# Side-chain swaps in a nanobody against a Bifidobacterium bifidum ATP-binding protein

Target, an ATP-binding protein from Bifidobacterium bifidum (possibly a single domain): MRRLCDALREELAGKGFHGGFALHDNGLMEDIDPDHMTLLGELLNEIAHNIIRHCPAGCEFDCSVMLHDDVAEVTQYNSVTHPADKSETAVSTRMGLGLCRDRLLHIGGMLRTEVEDGTWMLYARVPLTHQT

Starting nanobody, numbered sequentially along the chain: DVQLVESGGGLVQPGGSLRLSCAASESISNLAVIAWYRQGPGEQRELVAVIFSNGFTFYADSVKGRFTISRDNAKNMVYLLMSNLRPEDTAVYYCNRLDDEPWGQGTQVTVSS

Co-folded model of the target and the binder:
């Protein structure tokens, strides 16, 4: 997971997108479900793709992954620089996030996105163990 | 499971100020996001303010410039400072992780003219 975050940060920097893409391990439990970890990785890939596809070059962004107990919490924000870009960044143009949202809901997680006053915000909660 | 308990509500005159508190049962440094919501009479619960663990804040348009969310990791507390209160700010206020269950009892804020 840490290697993926580093690789995505480097790819974004190489394309002119400046920001953080950090992992924080605050005490992850053992017996992590590899399928849920794969979904987390797919979510992070989709976030990076949406930054590249929808933010102007040089947009500021931050993405953080917090691992604690049996959950990963993903927080992400970036600026949107134009109202027309804001209208074109509707959820329908980010179909990969919609698929991630559906898969997260199926495993007891969630994904929320907001756009307000020139700012995009994303929060996701990814269960990392089987639910009992 | 983290428990979040709201307090600090009350009756206040229009133009007044009030600070709400959200006390956590475990360290808030392990919570990526904490938010304040409100639910007015006959209304659906709406998001008011968000704070990330890295200090990023996000506000609904209706409260931007009047409300301030903050966190104190040492006291294990999140605050909502409400200024220039209006009758339409009358609601039960809740703190929680974003779109998480269960919800607490909330704290009533009444702005009476």
């Amino acid at each position: 997971m840490r290697r993926l975050c580093d690789a995505l940060r480097e790819e974004l920097a190489g394309k002119g997108f400046h920001g953080g893409f950090a992992l924080h391990d605050n005490g992850l439990m053992e017996d992590i479900d590899p399928d849920h970890m794969t979904l987390l990785g797919e979510l992070l890939n989709e976030i990076a793709h949406n930054i590249i596809r929808h933010c102007p070059a040089g947009c500021e962004f931050d993405c953080s992954v917090m691992l604690h107990d049996d959950v990963a919490e993903v927080t992400q924000y970036n600026s949107v620089t134009h109202p027309a870009d804001k209208s074109e960044t509707a959820v329908s143009t980010r179909m990969g996030l919609g698929l991630c949202r559906d898969r997260l809901l199926h495993i007891g997680g969630m994904l929320r996105t907001e756009v307000e006053d020139g700012t995009w915000m994303l929060y996701a909660r990814v269960p990392l163990t089987h639910q009992t | 499971d983290v428990q979040l308990v709201e307090s600090g509500g009350g009756l206040v005159q229009p133009g007044g100020s009030l600070r709400l508190s959200c006390a956590a049962s475990e360290s808030i440094s392990n919570l990526a996001v904490i938010a304040w919501y409100r639910q007015g009479p006959g209304e659906q619960r709406e998001l008011v303010a968000v704070i990330f663990s890295n200090g990023f804040t996000f506000y609904a348009d209706s409260v931007k410039g009047r409300f301030t969310i903050s966190r104190d990791n040492a006291k294990n507390m999140v605050y909502l400072l409400m200024s220039n209160l209006r009758p339409e700010d009358t609601a039960v206020y809740y703190c929680n992780r974003l779109d998480d269950e269960p919800w607490g009892q909330g704290t009533q804020v009444t702005v009476s003219s």

All structures here are computer models of the binder with its target, and the outcomes drawn from them are predictions rather than measurements.

## CDR2 and the base of CDR3

Variant 1. The binder's Asn54 hydrogen-bonds to target Asp62, while its Arg97 lies near the like-charged target Arg125. What does N54M+R97Y do to the starting design?

Prediction: The variant is a far poorer predicted binder, so the starting design remains the parent. The model cannot place the variant reliably on the target, leaving no contacts to explain the loss or assign it to either swap.

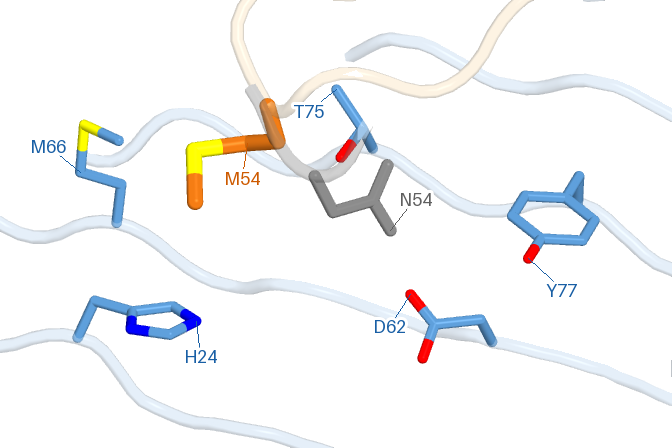
N54M, with the old side chain gray, the new one orange, and target residues including Asp62 and Tyr77 blue. These views use one predicted model apiece and draw its polar contacts as dashes; the text goes by what most predictions agree on, which may be fewer bonds.

Variant 2. The binder's Phe58, in CDR2, rests against target Glu114, Glu116 and Met121. How does F58L+R97L fare, replacing both this ring and the arginine near target Arg125?

Prediction: The pair is predicted to be severely damaging and is dropped. Again no reliable binding arrangement emerges. Both variants so far remove Arg97, which suggests that it matters despite its positive neighbour, though neither isolates it.

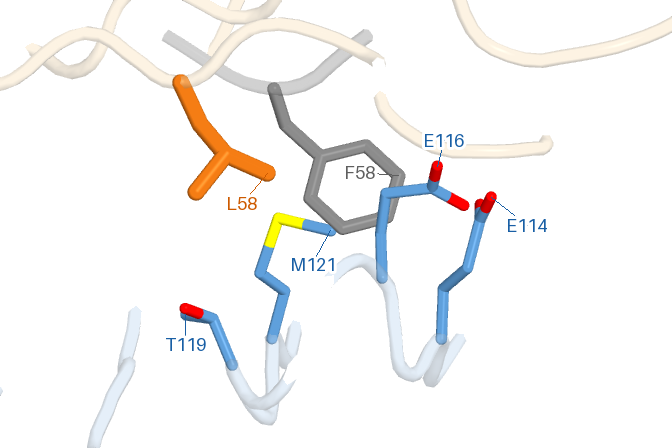
F58L beside target Glu114, Glu116, Thr119 and Met121.

Variant 3. The binder's Leu31, in CDR1, only grazes target Met66 and Glu73, and its Phe58 lies against the target's Glu114, Glu116 and Met121. What follows from L31I+F58K?

Prediction: This is a better predicted binder, and it becomes the parent. Ile31 remains peripheral, while Lys58 forms a salt bridge with target Asp117 and a hydrogen bond with target Thr119. Elsewhere, binder Arg97 gains a salt bridge to target Glu73, and binder Asn54 loses its bond to target Asp62. A flexible, positive side chain plausibly suits this acidic patch better than a rigid ring, although the two swaps are not separated.

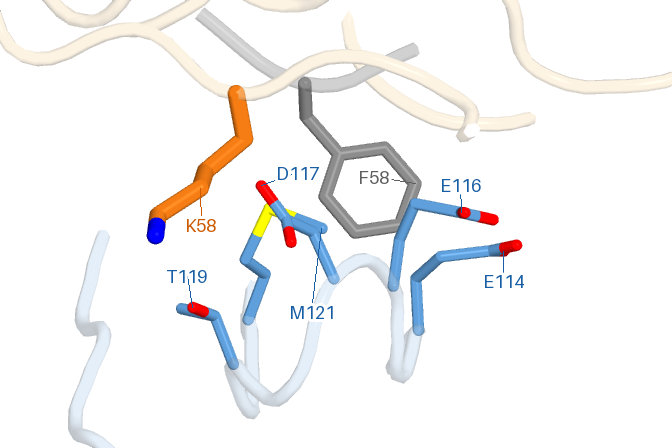
F58K among target Glu114, Glu116, Asp117, Thr119 and Met121.

## CDR1 and CDR3

Variant 4. In the parent's CDR1, Glu26 sits near the like-charged target Asp69, and Asn30 hydrogen-bonds to target Asn26. What is expected of E26L+N30Y?

Prediction: The variant is inferior by the score, and the parent stays. Leu26 makes no lasting target contact, and Tyr30 leans on target Asn26 without the hydrogen bond. Losing that bond may outweigh any relief from charge repulsion.

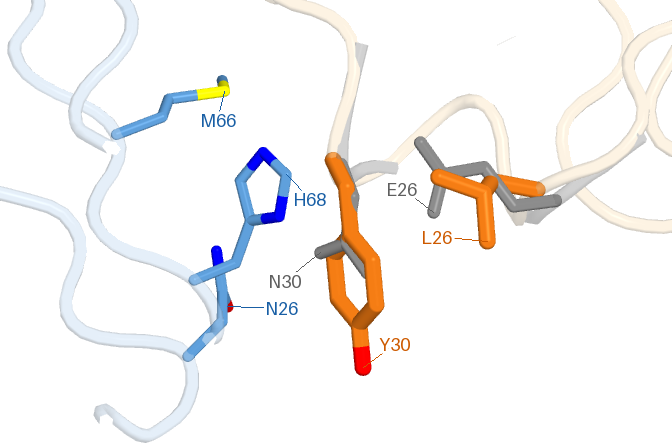
E26L+N30Y, shown with target Asn26, Met66 and His68.

Variant 5. The binder's Ile34, in CDR1, has no persistent target contact, and its Asp99, in CDR3, makes a backbone hydrogen bond with target Arg112. How does I34V+D99R compare with the parent?

Prediction: The pair is predicted to be advantageous, and both swaps are carried forward. Arg99 keeps the backbone bond, lies against target Arg112 and Glu114, and forms a salt bridge with the glutamate. Since Val34 still makes no lasting target contact, the new charge pair is the likelier cause, though an internal effect of the valine remains possible.

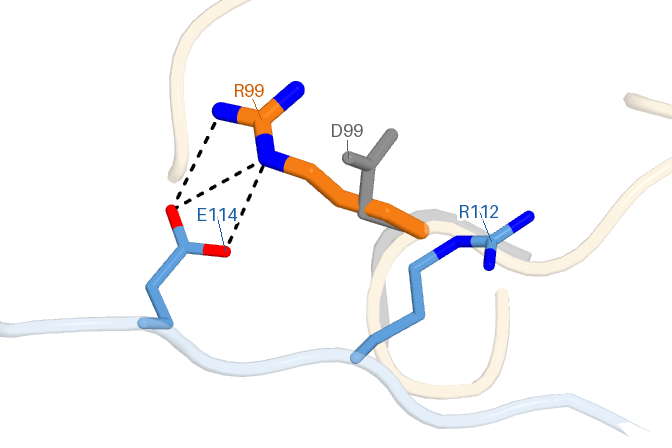
D99R next to target Arg112 and Glu114.

## The target's strands around Tyr77

Variant 6. Binder Val33 touches target Thr75 and Tyr123, while binder Phe56 touches target Tyr77 and Thr119. What happens when V33I+F56W enlarges both?

Prediction: A poorer predicted binder results, and it is set aside. Ile33 keeps the same partners. Trp56 additionally reaches target Met121, but binder Val50 loses its contact with that methionine, so the extra bulk may simply displace existing packing.

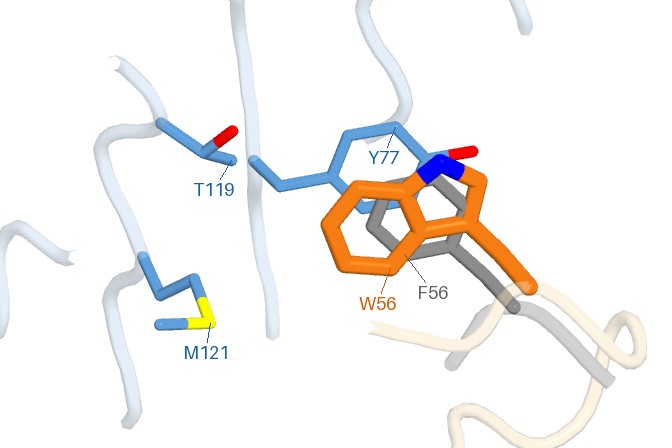
F56W with target Tyr77, Thr119 and Met121.

Variant 7. The parent's Asn30 hydrogen-bonds to target Asn26 and touches target His68. Its Phe52, in CDR2, covers target Thr75, Tyr77 and Met121. What is the effect of N30E+F52L?

Prediction: By the score the variant is far inferior, so neither swap is kept. Glu30 only brushes target Met66 and Glu73, and Leu52 retains just target Tyr77. The loss of a polar anchor and of the ring's broad coverage could both contribute.

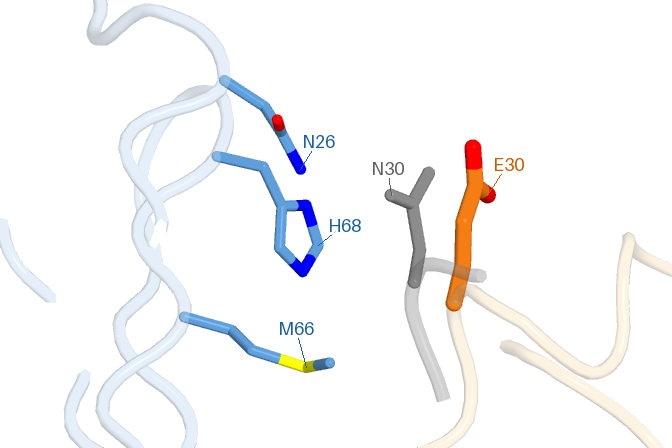
N30E with target Asn26, Met66 and His68.

Variant 8. Binder Phe56 rests on target Tyr77 and Thr119, whereas binder Tyr59 scarcely reaches target Glu116 and Asp117. Where does F56L+Y59F leave the design?

Prediction: The pair is predicted to be tolerated, with no clear change, and the parent is retained. Leu56 still meets target Tyr77. Phe59 makes a backbone hydrogen bond with target Asp117, while binder Lys58 loses its salt bridge there. Gains and losses may cancel, and a ring at position 56 appears dispensable in this setting.

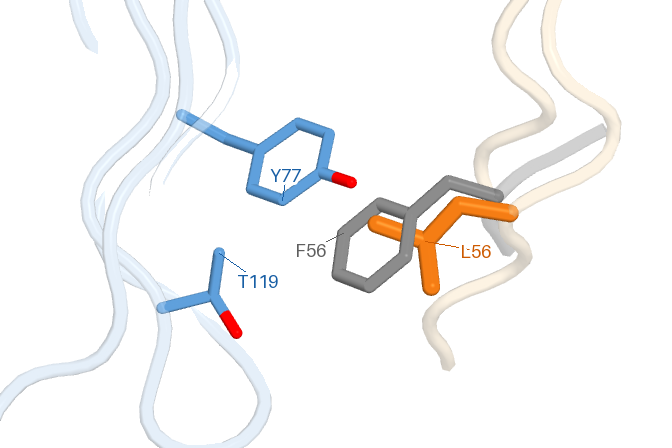
F56L beside target Tyr77 and Thr119.

## The acidic patch at target Asp117

Variant 9. The binder's Lys58 touches target Thr119 and forms a salt bridge with target Asp117. What does K58E do on its own?

Prediction: The swap is predicted to be damaging and is not adopted. Glu58 hydrogen-bonds to target Thr119, but it lies against target Glu116 and close to target Asp117. Putting a negative charge among these carboxylates probably turns attraction into repulsion.

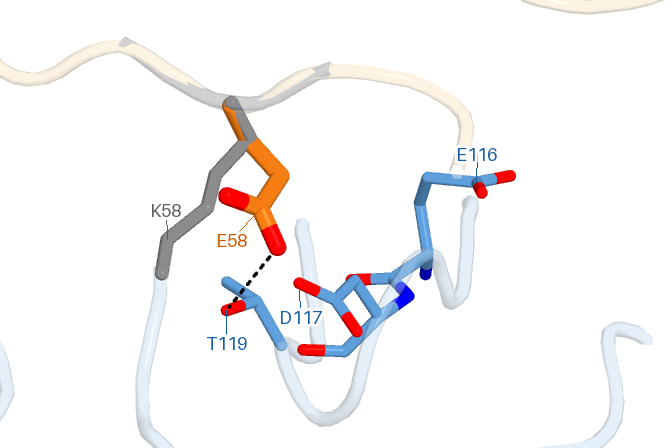
K58E near target Glu116, Asp117 and Thr119.

Variant 10. In the parent, Asn54 now hydrogen-bonds to target Tyr77, and Lys58 still pairs with target Asp117. How does N54K+K58E turn out?

Prediction: It is a much poorer predicted binder, and the parent stands. Lys54 trades the hydrogen bond for a salt bridge with target Asp62, while Glu58 again faces the acidic patch. The loss exceeds that from K58E alone, suggesting that the long lysine adds a cost here despite its new charge pair.

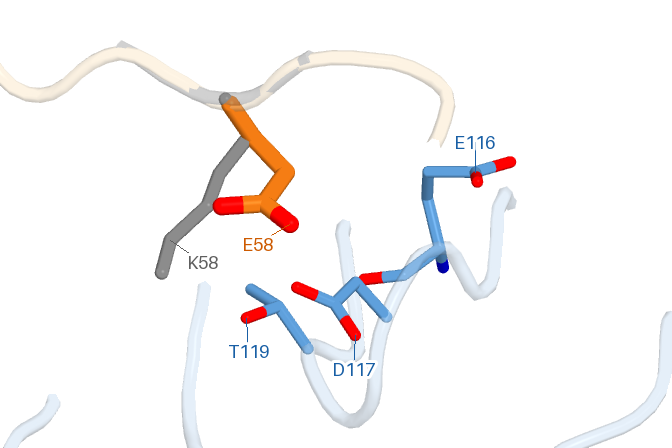
K58E in the double variant, with target Glu116, Asp117 and Thr119.

## CDR3 and the aromatic side chains of CDR2

Variant 11. Binder Phe52 contacts target Thr75, Tyr77 and Met121, and binder Leu98 contacts target Met121, Leu122 and Tyr123. What comes of F52W+L98M?

Prediction: The variant is about level with the parent by the score and does not replace it. Trp52 keeps the old ring's partners, and Met98 meets target Glu114, Met121 and Tyr123. Both positions stay hydrophobic, which may explain the tolerance, but a neutral pair can also conceal opposing effects.

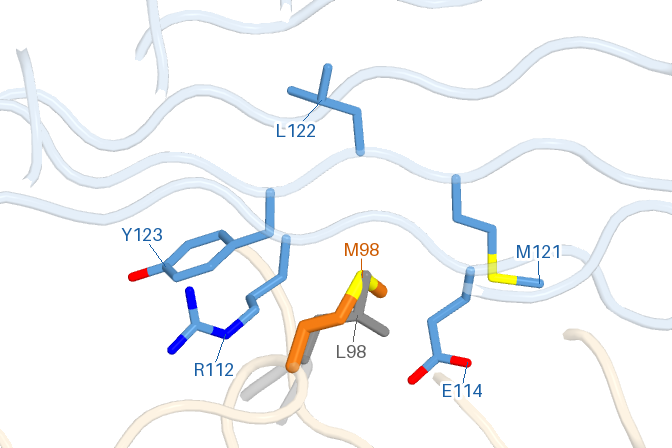
L98M among target Arg112, Glu114, Met121, Leu122 and Tyr123.

Variant 12. The binder's Asp100 touches target Met110 and forms a salt bridge with target Arg125. Its Phe56 lies on target Tyr77 and Thr119. What should F56W+D100Q do?

Prediction: These swaps are predicted to be strongly damaging and are discarded. Gln100 stays against target Met110 but has no charge for a salt bridge. Trp56 again reaches target Met121 as binder Val50 loses it. The missing charge pair is a plausible cause, perhaps compounded by crowding from the tryptophan.

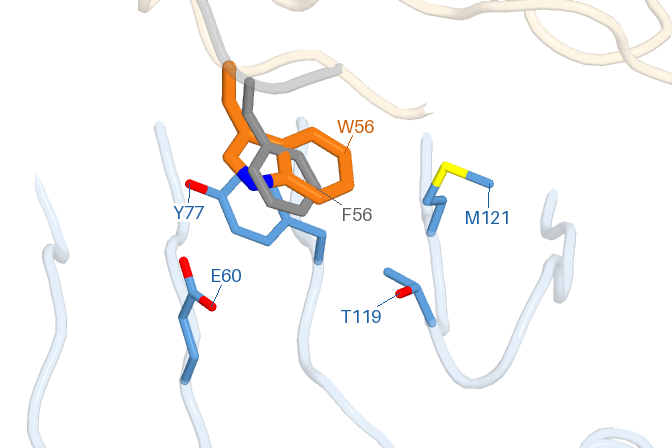
F56W with target Glu60, Tyr77, Thr119 and Met121.

Variant 13. In CDR3, Leu98 sits on target Met121, Leu122 and Tyr123, while Glu101 has only a glancing contact with target Arg112. How does the design respond to L98Y+E101T?

Prediction: The result is far inferior by the score, leaving the parent in place. Tyr98 touches target Tyr123 and hydrogen-bonds to target Glu114, but gives up the leucine's other partners. Thr101 has no stable target contact. Contacts also shift in CDR1, CDR2 and the framework, so accommodating the rigid ring may disturb the wider fit.

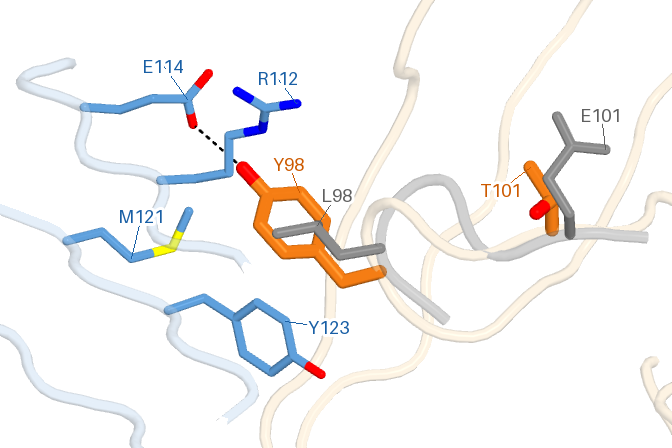
L98Y+E101T near target Arg112, Glu114, Met121 and Tyr123, with the old binder overlaid on the new pose.

Variant 14. Binder Leu98 spans target Met121 to Tyr123, and binder Arg99 has a backbone hydrogen bond with target Arg112 and a salt bridge with target Glu114. What does L98I+R99Y yield?

Prediction: It yields a far poorer predicted binder, which is not kept. Ile98 holds only target Tyr123, and Tyr99 hardly engages either of the arginine's partners. Reduced packing from the differently branched isoleucine and the lost polar bonds may share responsibility.

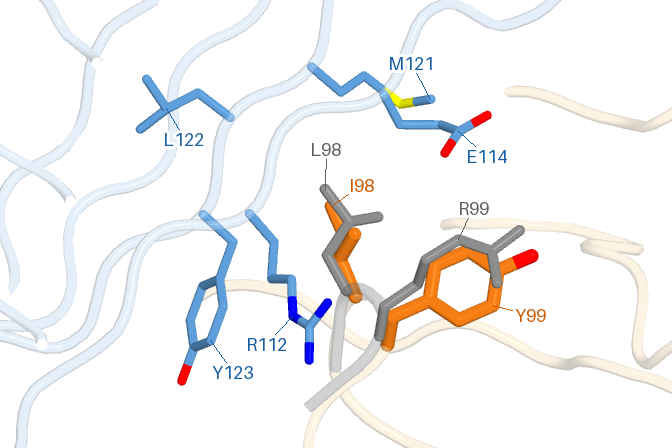
L98I+R99Y with target Arg112, Glu114, Met121, Leu122 and Tyr123.

Variant 15. With the binder's Leu98 still resting on target Met121, Leu122 and Tyr123, what does L98M do alone?

Prediction: The swap is predicted to be advantageous, and this variant becomes the parent. Met98 keeps target Tyr123 and exchanges the other partners for target Arg112 and Glu114. Its flexible, unbranched chain may fit among these long side chains better than leucine, isoleucine or tyrosine. The result also suggests that F52W offset this benefit in variant 11.

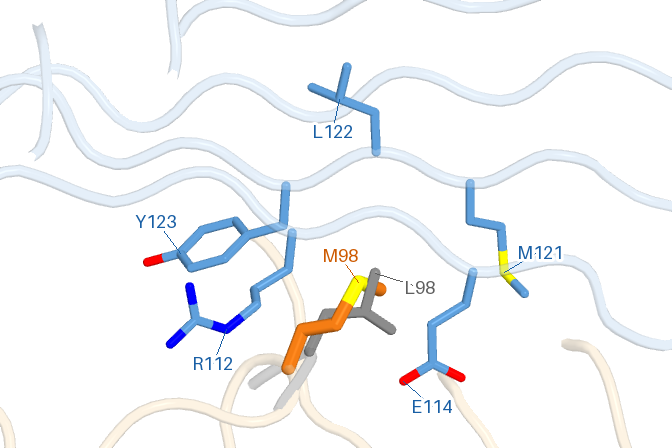
L98M alone, with target Arg112, Glu114, Met121, Leu122 and Tyr123.

## The surface around target Thr119 and Met121

Variant 16. Binder Lys58 pairs with target Asp117 and hydrogen-bonds to target Thr119, while binder Tyr59 skims target Glu116 and Asp117. How does K58L+Y59W compare?

Prediction: The variant is a comparable predicted binder, and the parent is unchanged. Leu58 nestles against target Glu116, Thr119 and Met121, and Trp59 remains marginal. Nonpolar packing apparently can substitute for the lysine's polar bonds. That casts further suspicion on R97L in variant 2, which also had Leu58.

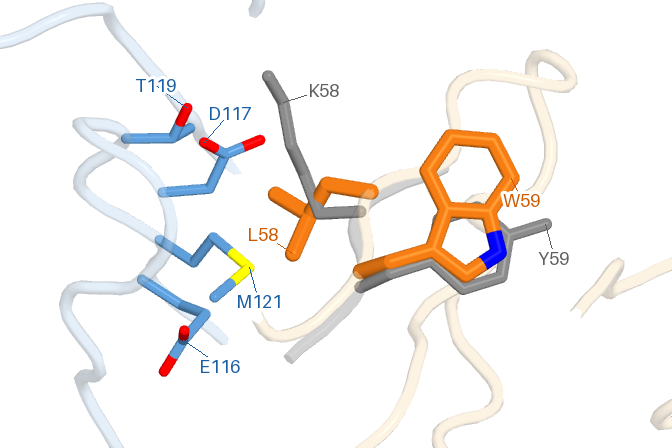
K58L+Y59W beside target Glu116, Asp117, Thr119 and Met121.

Variant 17. The parent's Phe52 lies across target Thr75, Tyr77 and Met121, and its Arg99 bonds to target Arg112 and Glu114. What is the outcome of F52L+R99M?

Prediction: The combination is predicted to be highly damaging and is left behind. Leu52 falls short of target Met121. Met99 preserves the backbone bond with target Arg112 but loses the salt bridge to target Glu114, which also loses its hydrogen bond with binder Tyr37. Either swap, or both, could account for the drop.

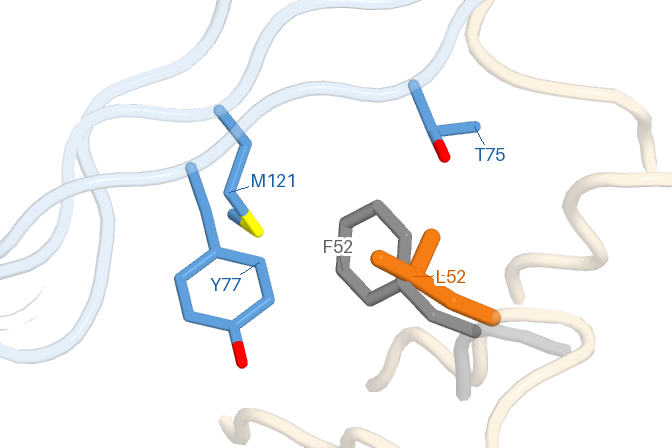
F52L with target Thr75, Tyr77 and Met121.

Variant 18. What if F52W+R99W instead replaces the binder's ring over target Thr75, Tyr77 and Met121 and its arginine at target Arg112 and Glu114?

Prediction: This variant is greatly inferior by the score, and the parent holds. Trp52 keeps the same partners. Trp99 retains target Arg112 but offers target Glu114 only a hydrogen bond, and binder Tyr37 and Met98 lose their contacts with that glutamate. A bulky neutral ring seems a poor substitute for arginine, though F52W may add to the cost.

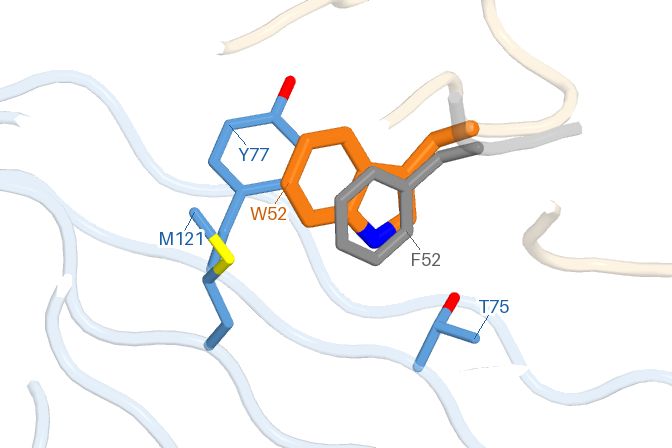
F52W against target Thr75, Tyr77 and Met121.

## The whole interface

The best design carries L31I+I34V+F58K+L98M+D99R. It is a far better predicted binder than the starting nanobody, and its interface is modelled with confidence.

Its sequence: DVQLVESGGGLVQPGGSLRLSCAASESISNIAVVAWYRQGPGEQRELVAVIFSNGFTKYADSVKGRFTISRDNAKNMVYLLMSNLRPEDTAVYYCNRMRDEPWGQGTQVTVSS

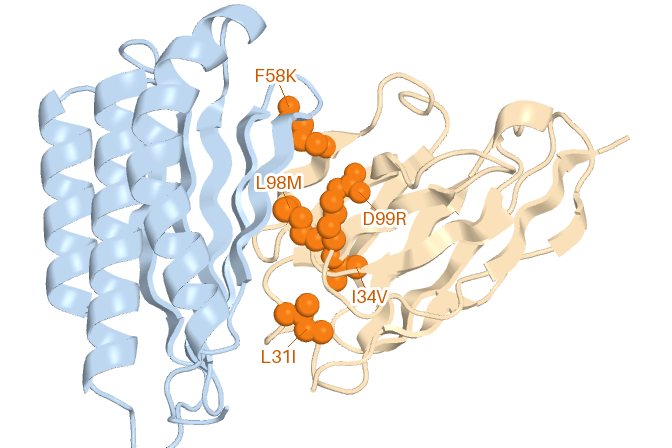
The final complex, with the target pale blue, the binder pale orange, and side chains that differ from the start as orange spheres.

The predictions favor a hydrophobic centre over target Thr75, Tyr77, Met121 and Tyr123, supplied by binder Val33, Val50, Phe52, Phe56 and Met98. Methionine at 98 is the one gain isolated by a single swap. Phenylalanine looks the best fit tried at 52, and position 56 appears to accept leucine.

Around that centre they favor complementary charges: binder Arg97 with target Glu73, Arg99 with target Glu114, Asp100 with target Arg125, and Lys58 with target Asp117, although leucine can serve at 58. The binder's small polar Asn30 and Asn54 add hydrogen bonds to target Asn26 and Tyr77.

The predictions disfavor glutamate at binder position 58. On the less certain evidence of paired swaps, they also argue against leucine at 52, tryptophan at 56, tyrosine or isoleucine at 98, replacing either asparagine, and removing the charges at 97, 99 or 100.